# Shaping a minibinder for an actinomycete antitoxin

A proline stands at the start of a helix in this antitoxin from Actinomycetes, just after a pair of glycines. It marks one edge of a site that extends across a strand to neighboring helices, and our 92-residue minibinder is modelled against that surface.

Target: MDTNQTDHPIAEARANLSELLSAVRLLKRTYFLASRGKRQAALVPVDLGELVEQVGGPDKAAQLLRGHLTEATPTP

Starting binder: SEAEEEANNPANRVAIIAKPEEGILPEILDFFEDAGEEFFRMVPRGRVLIIIAAPKNADAQKKMVAEKLRRYRPVIRKKDNGTLIVTIAAPQ

Modelled complex:
Amino acid sequence: MDTNQTDHPIAEARANLSELLSAVRLLKRTYFLASRGKRQAALVPVDLGELVEQVGGPDKAAQLLRGHLTEATPTP
Amino acid sequence: SEAEEEANNPANRVAIIAKPEEGILPEILDFFEDAGEEFFRMVPRGRVLIIIAAPKNADAQKKMVAEKLRRYRPVIRKKDNGTLIVTIAAPQ
């Protein structure tokens, strides 16, 4: 199993969970769980998840981040 | 205390952000119900934060989360927009 890959089928993630969770917790990696080739969930470091909760959920967080990317000043 | 420090250690916590297509939420929850035993064996005081963007049928999905993850003592909060915030811990 290749933990350098970001996308994993749910069954593969289940079979290799301890490796994936260790990388998320300790190396701050993000992994996507996929079903039928489509991303259904993401394993993320808890600090990111807490920010997503704080702003009101994943759709709101995505809205805020997309707004920043499209209106970002030259500072990026 | 040592127990509180371990429980608050970021290395003992992980977050899941789910936006499943219709009908996929049970598969995601079954994954955690099965996989959680391995996780909490490694990290007995760990926590998992699960955030579910499921505004359609949020009440029904809250019930499903409570039923499928019952042994992990879930704390489930529903936000006004239907997002579910779920925290699970080691089974009893």
């Amino acid at each position: 199993m290749d933990t350098n890959q970001t996308d994993h089928p749910i069954a593969e993630a289940r079979a290799n969970l301890s490796e994936l969770l260790s990388a998320v917790r300790l190396l701050k990696r993000t992994y996507f769980l996929a079903s039928r080739g489509k991303r259904q969930a993401a394993l993320v470091p808890v600090d990111l998840g807490e920010l997503v909760e704080q702003v009101g959920g994943p759709d709101k967080a995505a809205q805020l981040l997309r707004g920043h990317l499209t209106e970002a000043t030259p500072t990026p | 205390s040592e127990a509180e420090e371990e429980a608050n250690n970021p290395a003992n916590r992980v977050a899941i952000i789910a936006k499943p297509e219709e009908g996929i939420l049970p598969e995601i929850l079954d994954f955690f119900e099965d996989a959680g035993e391995e996780f909490f064996r490694m990290v007995p005081r760990g926590r998992v934060l699960i955030i579910i963007a499921a505004p359609k049928n949020a009440d029904a999905q809250k019930k499903m989360v409570a039923e499928k993850l019952r042994r992990y003592r879930p704390v489930i909060r529903k936000k006004d927009n239907g997002t579910l915030i779920v925290t699970i811990a080691a089974p009893q």

The structures are computed, and so is every verdict on whether binding rises, falls or holds; nothing here is measured.

In the starting model, the binder's first strand pairs with the target's backbone from Q40 to V44. Its second strand lies by the proline, P58, and its second helix covers the target's I10, R14 and L21. Each step makes one replacement in the template, meaning the best design so far, and is judged against it.

## Step 1: I16D

I16D is strongly disfavored by the calculation. In the template, I16 projects from the binder's first strand onto the target's L43. With aspartate there, the complex can no longer be modelled reliably. The likely cost is burying a charge against a hydrophobic side chain, and aspartate is also a poor strand former.

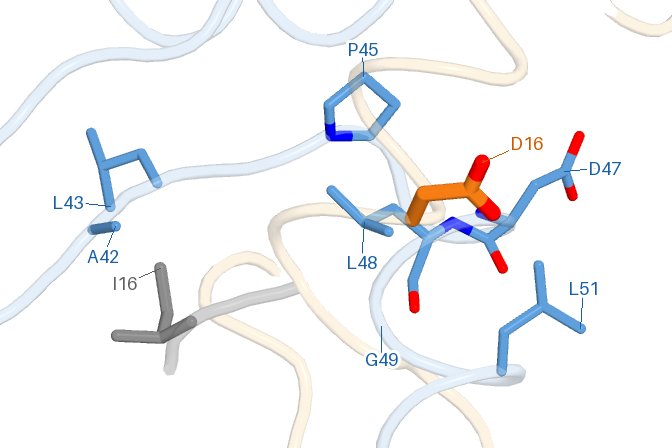
I16D near the target's L43, with the variant laid onto the template's pose, the old side chain in gray, the new one in orange and target residues in blue. Each close-up shows one of several predicted models, with close polar atoms joined by dashes; a bond that most other predictions lack is treated as absent in the text.

## Step 2: N12Q

N12Q leaves predicted affinity about where it was. This binder loop residue only grazes the target's R25, as asparagine or as glutamine. Lengthening an amide at the rim seems to matter little, and the template keeps N12.

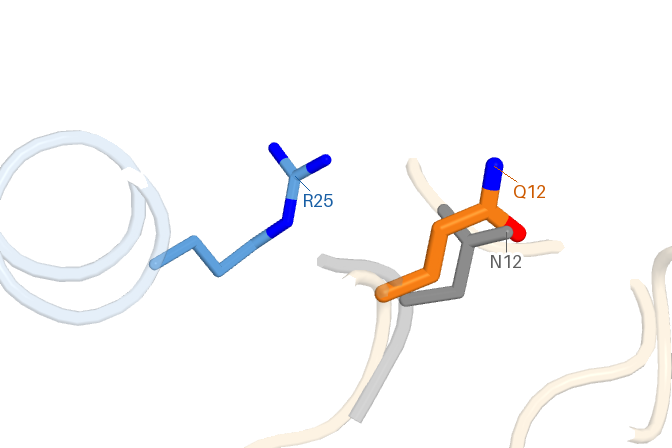
N12Q beside the target's R25.

## Step 3: A53I

A53I is expected to reduce affinity sharply. The binder's A53 sits in a loop and rests against the target's P58, whereas the isoleucine variant yields no trustworthy binding arrangement. Proline's ring is rigid, so a space that fits a methyl group may have no way to admit a branched side chain.

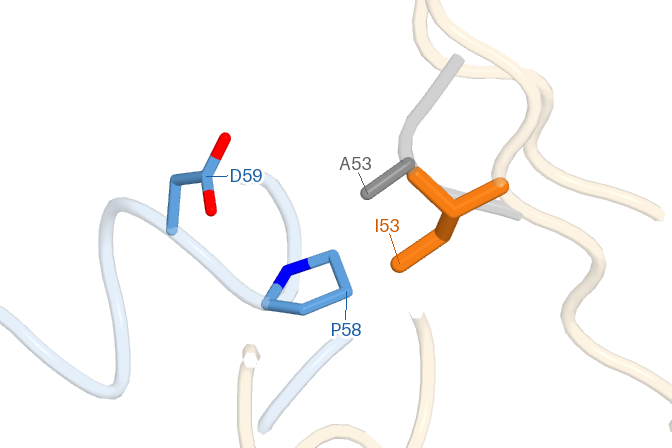
A53I by the target's P58 and D59, with the variant overlaid on the template's pose.

## Step 4: P55E

P55E is strongly favored by the calculation. Neither proline nor glutamate in this binder loop makes lasting contact with the target. Elsewhere, the binder's I24 comes to lie against the target's R36, but that hardly explains so large a gain. Removing proline's backbone constraint may let the loop settle differently. The variant becomes the template.

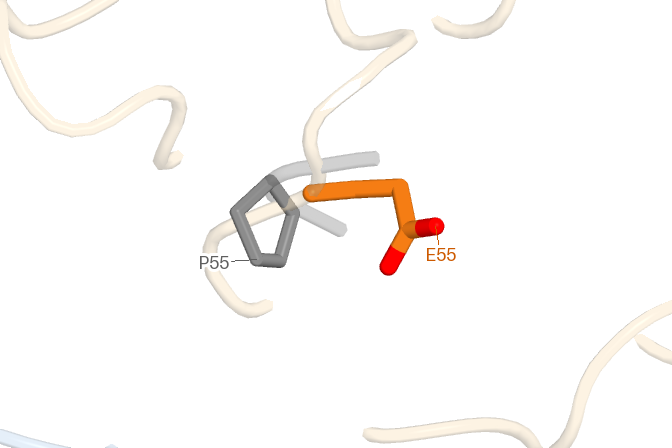
P55E, with no target residue near enough to draw.

## Step 5: L49S

L49S is essentially neutral in the calculation. Leucine on the binder's second strand lies against the target's G49 and E50, and serine gives up that contact. Some contacts also shift elsewhere. This shallow, partly polar patch apparently gains little from a hydrophobic cover. With no advantage to serine, L49 stays.

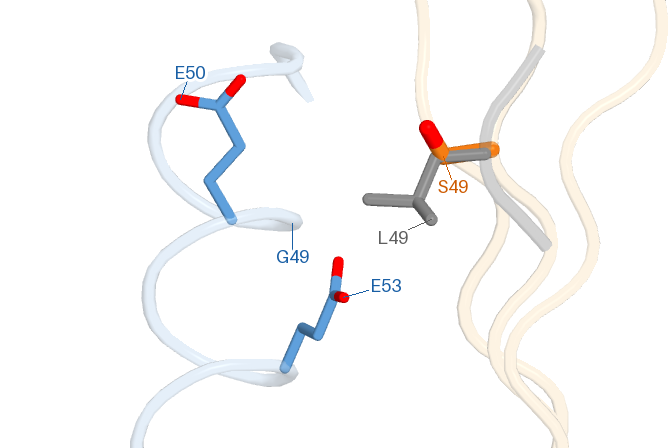
L49S opposite the target's G49, E50 and E53.

## Step 6: E21Y

E21Y is expected to reduce affinity substantially. In its binder loop, E21 forms a salt bridge with the target's K38 and a backbone hydrogen bond to Q40. Tyrosine keeps that hydrogen bond and leans on Q40, but cannot pair with the lysine's charge. The binder's I24 also leaves the target's R36. Disturbing the fit to K38 plausibly contributes, and the replacement is dropped.

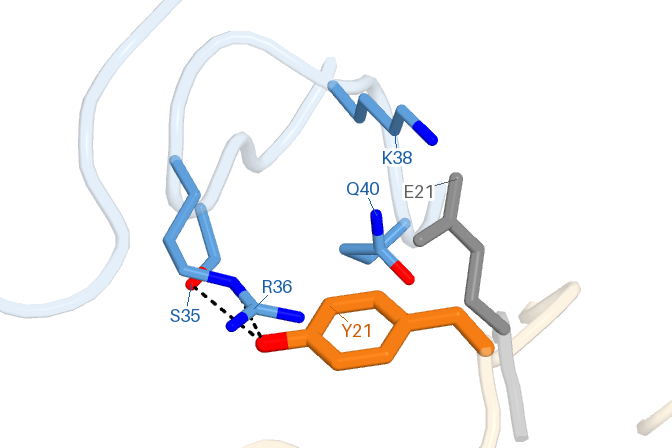
E21Y among the target's S35, R36, K38 and Q40.

## Step 7: L25F

L25F is expected to enhance affinity. Position 25, in the binder's second helix, has no persistent target contact before or after. Its surroundings change, though: binder residues F31, E38 and V43 gain packing against the target's L43, S18 and R25, respectively. Meanwhile, the binder's I28 leaves the target's I10, and E38 loses its salt bridge to the target's R14.

The larger ring may act from within the binder, adjusting how the helix sits. The template now carries P55E/L25F.

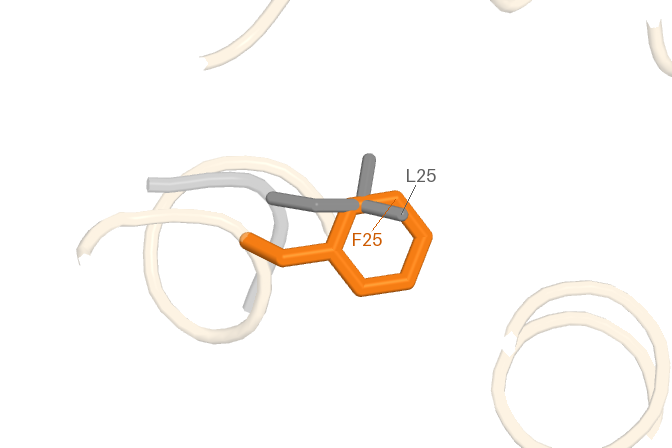
L25F, with no target residue within drawing range.

## Step 8: A15I

The calculation heavily disfavors A15I. On the binder's first strand, A15 makes a backbone hydrogen bond with the target's V44. Isoleucine preserves it and adds packing against the target's V44, V46 and G49. However, the neighboring binder residue V14 loses the target's V24, and the binder's F31 loses L17 and L43. The extra bulk may wedge the partners out of their earlier fit, so A15 remains.

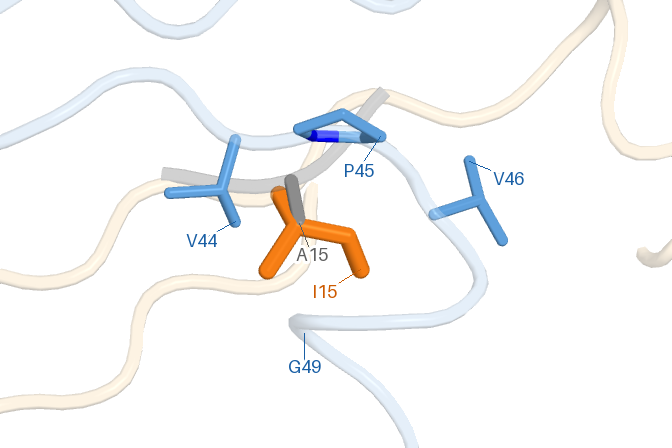
A15I facing the target's V44, P45, V46 and G49.

## Step 9: E21D

E21D brings a large drop in predicted affinity. Aspartate retains the salt bridge to the target's K38 and the backbone hydrogen bond to Q40, even adding a hydrogen bond to Q40. It loses glutamate's packing along K38, and the binder's F31 parts from the target's L17 and L43.

Charge alone, then, does not seem sufficient. Together with tyrosine, this suggests that the position needs glutamate's reach as well as its acid group.

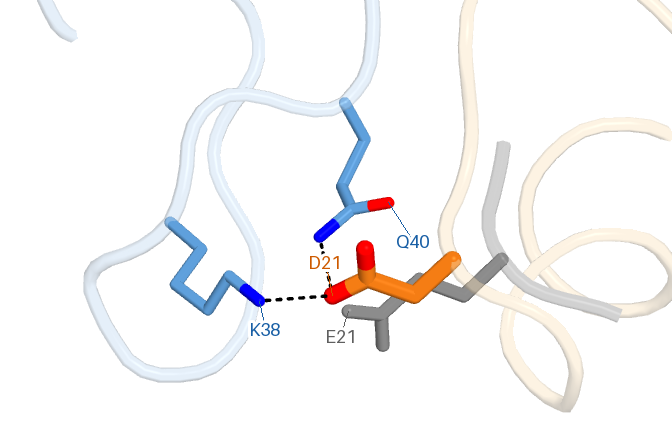
E21D next to the target's K38 and Q40.

## Step 10: K19S

K19S is disfavored by a wide margin in the calculation. The binder's K19, just past the first strand, bonds backbone to backbone with the target's Q40 and forms a salt bridge with D59. Serine keeps the backbone bond but is too short, and uncharged, to replace the bridge. That is the probable cost, though the binder's F31 again loses the target's L17 and L43.

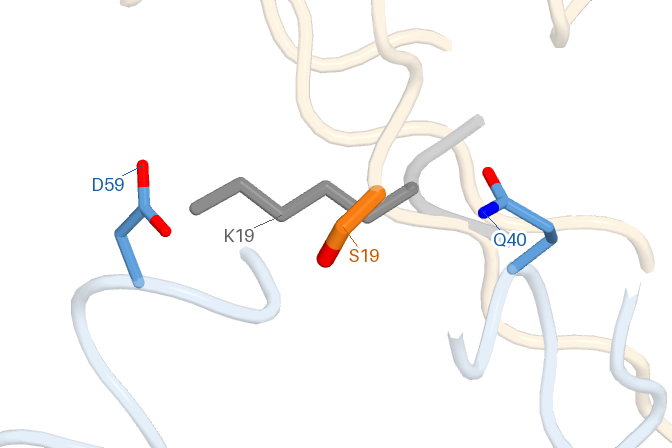
K19S with the target's Q40 and D59.

## Step 11: A15Q

A15Q is expected to reduce affinity considerably. Glutamine holds the strand's bond to the target's V44, packs against V46 and G49, and hydrogen bonds to their backbone. Yet the binder's V14 again loses the target's V24, and its L49 leaves G49. A polar and a hydrophobic replacement both add local contacts and fare much worse, which points to size as the shared problem.

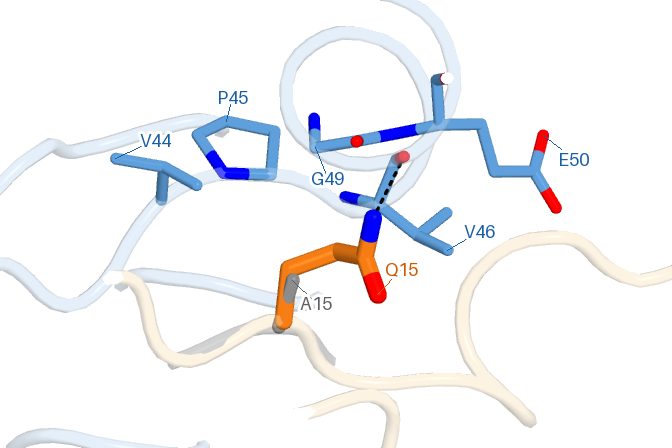
A15Q alongside the target's V44, V46, G49 and E50.

## Step 12: I24Q

For I24Q, the calculation is strongly unfavorable. In the loop before the binder's second helix, I24 rests on the target's Q40. Glutamine does too, and adds a hydrogen bond to S35. Farther along, the binder's F31 and F39 lose the target's L43 and R25, respectively. The local contacts do not explain the loss, though isoleucine's hydrophobic shape may help seat the helix.

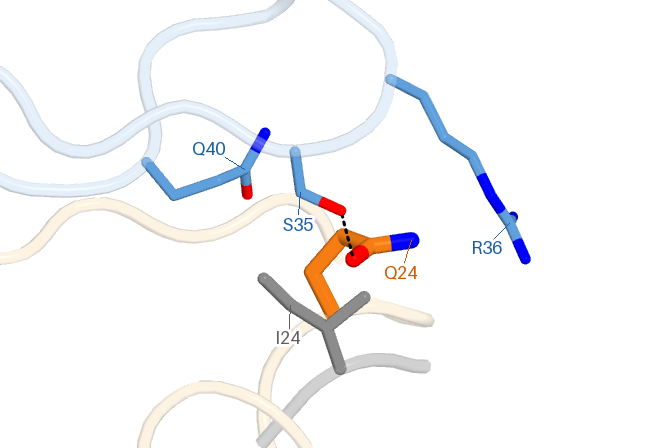
I24Q near the target's S35, R36 and Q40.

## Step 13: I17Y

I17Y is expected to reduce affinity markedly. From the binder's first strand, I17 reaches into a hydrophobic pocket formed by the target's V44, V52 and P58, while its backbone bonds to A42. Tyrosine keeps the backbone bond and touches P58, but loses the valines. The binder's A53 also comes off P58. A long, flat ring with a polar tip seems a poor match for this pocket.

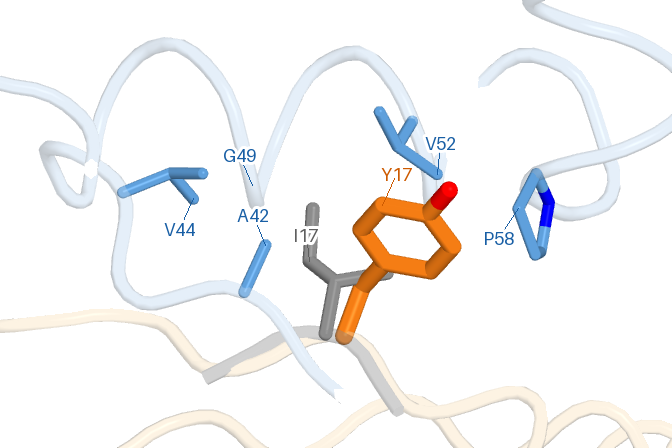
I17Y amid the target's A42, V44, V52 and P58.

## Step 14: I17K

The calculation strongly disfavors I17K. Where isoleucine nestles among the target's V44, V52 and P58, lysine leaves the binder without a dependable modelled position. It would probably have to bury its charge in nonpolar surroundings. Like tyrosine, it lacks the compact hydrophobic shape that appears to suit this spot, and I17 stays.

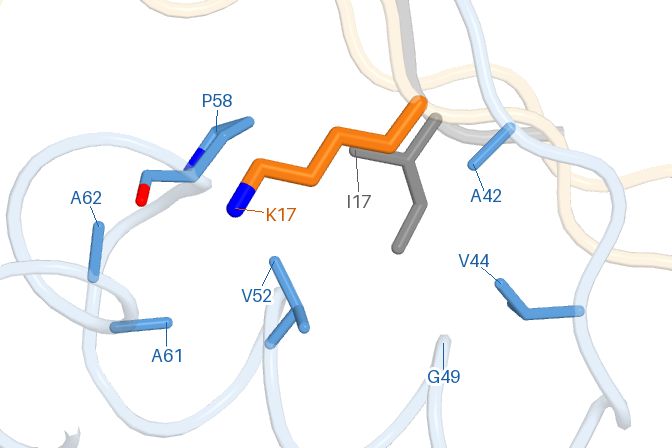
I17K near the target's V44, V52 and P58, with the variant superimposed on the template's pose.

## Step 15: A18Y

A18Y has little effect on expected affinity. Both side chains, at the end of the binder's first strand, lie against the target's A41, so there seems to be room for a ring. The binder's K19, E21 and I24 lose their backbone bonds or packing with the target's Q40, and the contacts do not show why this costs so little. The template keeps A18.

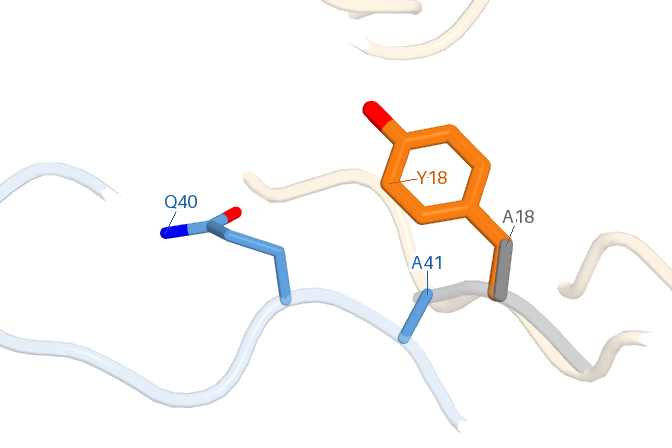
A18Y beside the target's Q40 and A41.

## Step 16: K19G

K19G is expected to reduce affinity greatly. Glycine maintains the backbone bond with the target's Q40 but has no side chain to reach D59. The binder's E21 also loses its backbone bond to Q40, and F31 leaves the target's L43. Added loop flexibility may contribute, but the missing salt bridge is a loss that glycine shares with serine. K19 is retained.

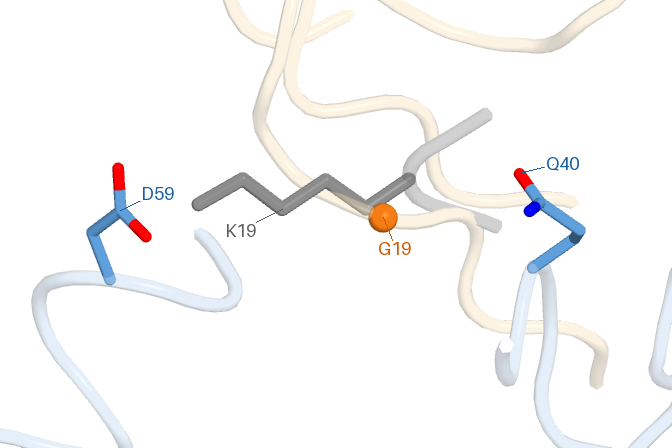
K19G with the target's Q40 and D59.

## The resulting design

The best design is P55E/L25F, strongly favored over the starting binder by the calculation and modelled with a confident interface.

Final binder: SEAEEEANNPANRVAIIAKPEEGIFPEILDFFEDAGEEFFRMVPRGRVLIIIAAEKNADAQKKMVAEKLRRYRPVIRKKDNGTLIVTIAAPQ

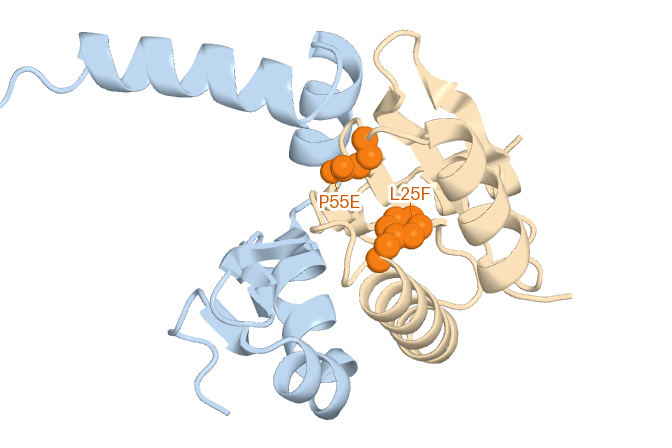
The final complex, with the target in pale blue, the binder in pale orange and the replaced side chains, F25 and E55, as orange spheres.

## What this target wants

The predictions favor a binder strand paired with the target's backbone, carrying compact hydrophobic side chains: I16 against the target's L43, and I17 among V44, V52 and P58. They favor small residues at binder positions 15 and 53, where alanine fits beside the target's V44 and P58.

In the adjoining loop, they favor long charged side chains, with K19 reaching the target's D59 and E21 reaching K38. Nearby, binder position 24 does better as isoleucine than as glutamine. The binder's F31 spans the target's I10, L17, L33 and L43, though its importance is untested by replacement.

Binder positions 12, 18 and 49 tolerate the replacements tried. Both predicted gains, E55 and F25, lie outside steady contact with the target, so such positions deserve attention too. The predictions argue against charge at binder positions 16 and 17, an aromatic ring at 17 or 21, bulk at 15 and 53, and shorter side chains at 19 and 21.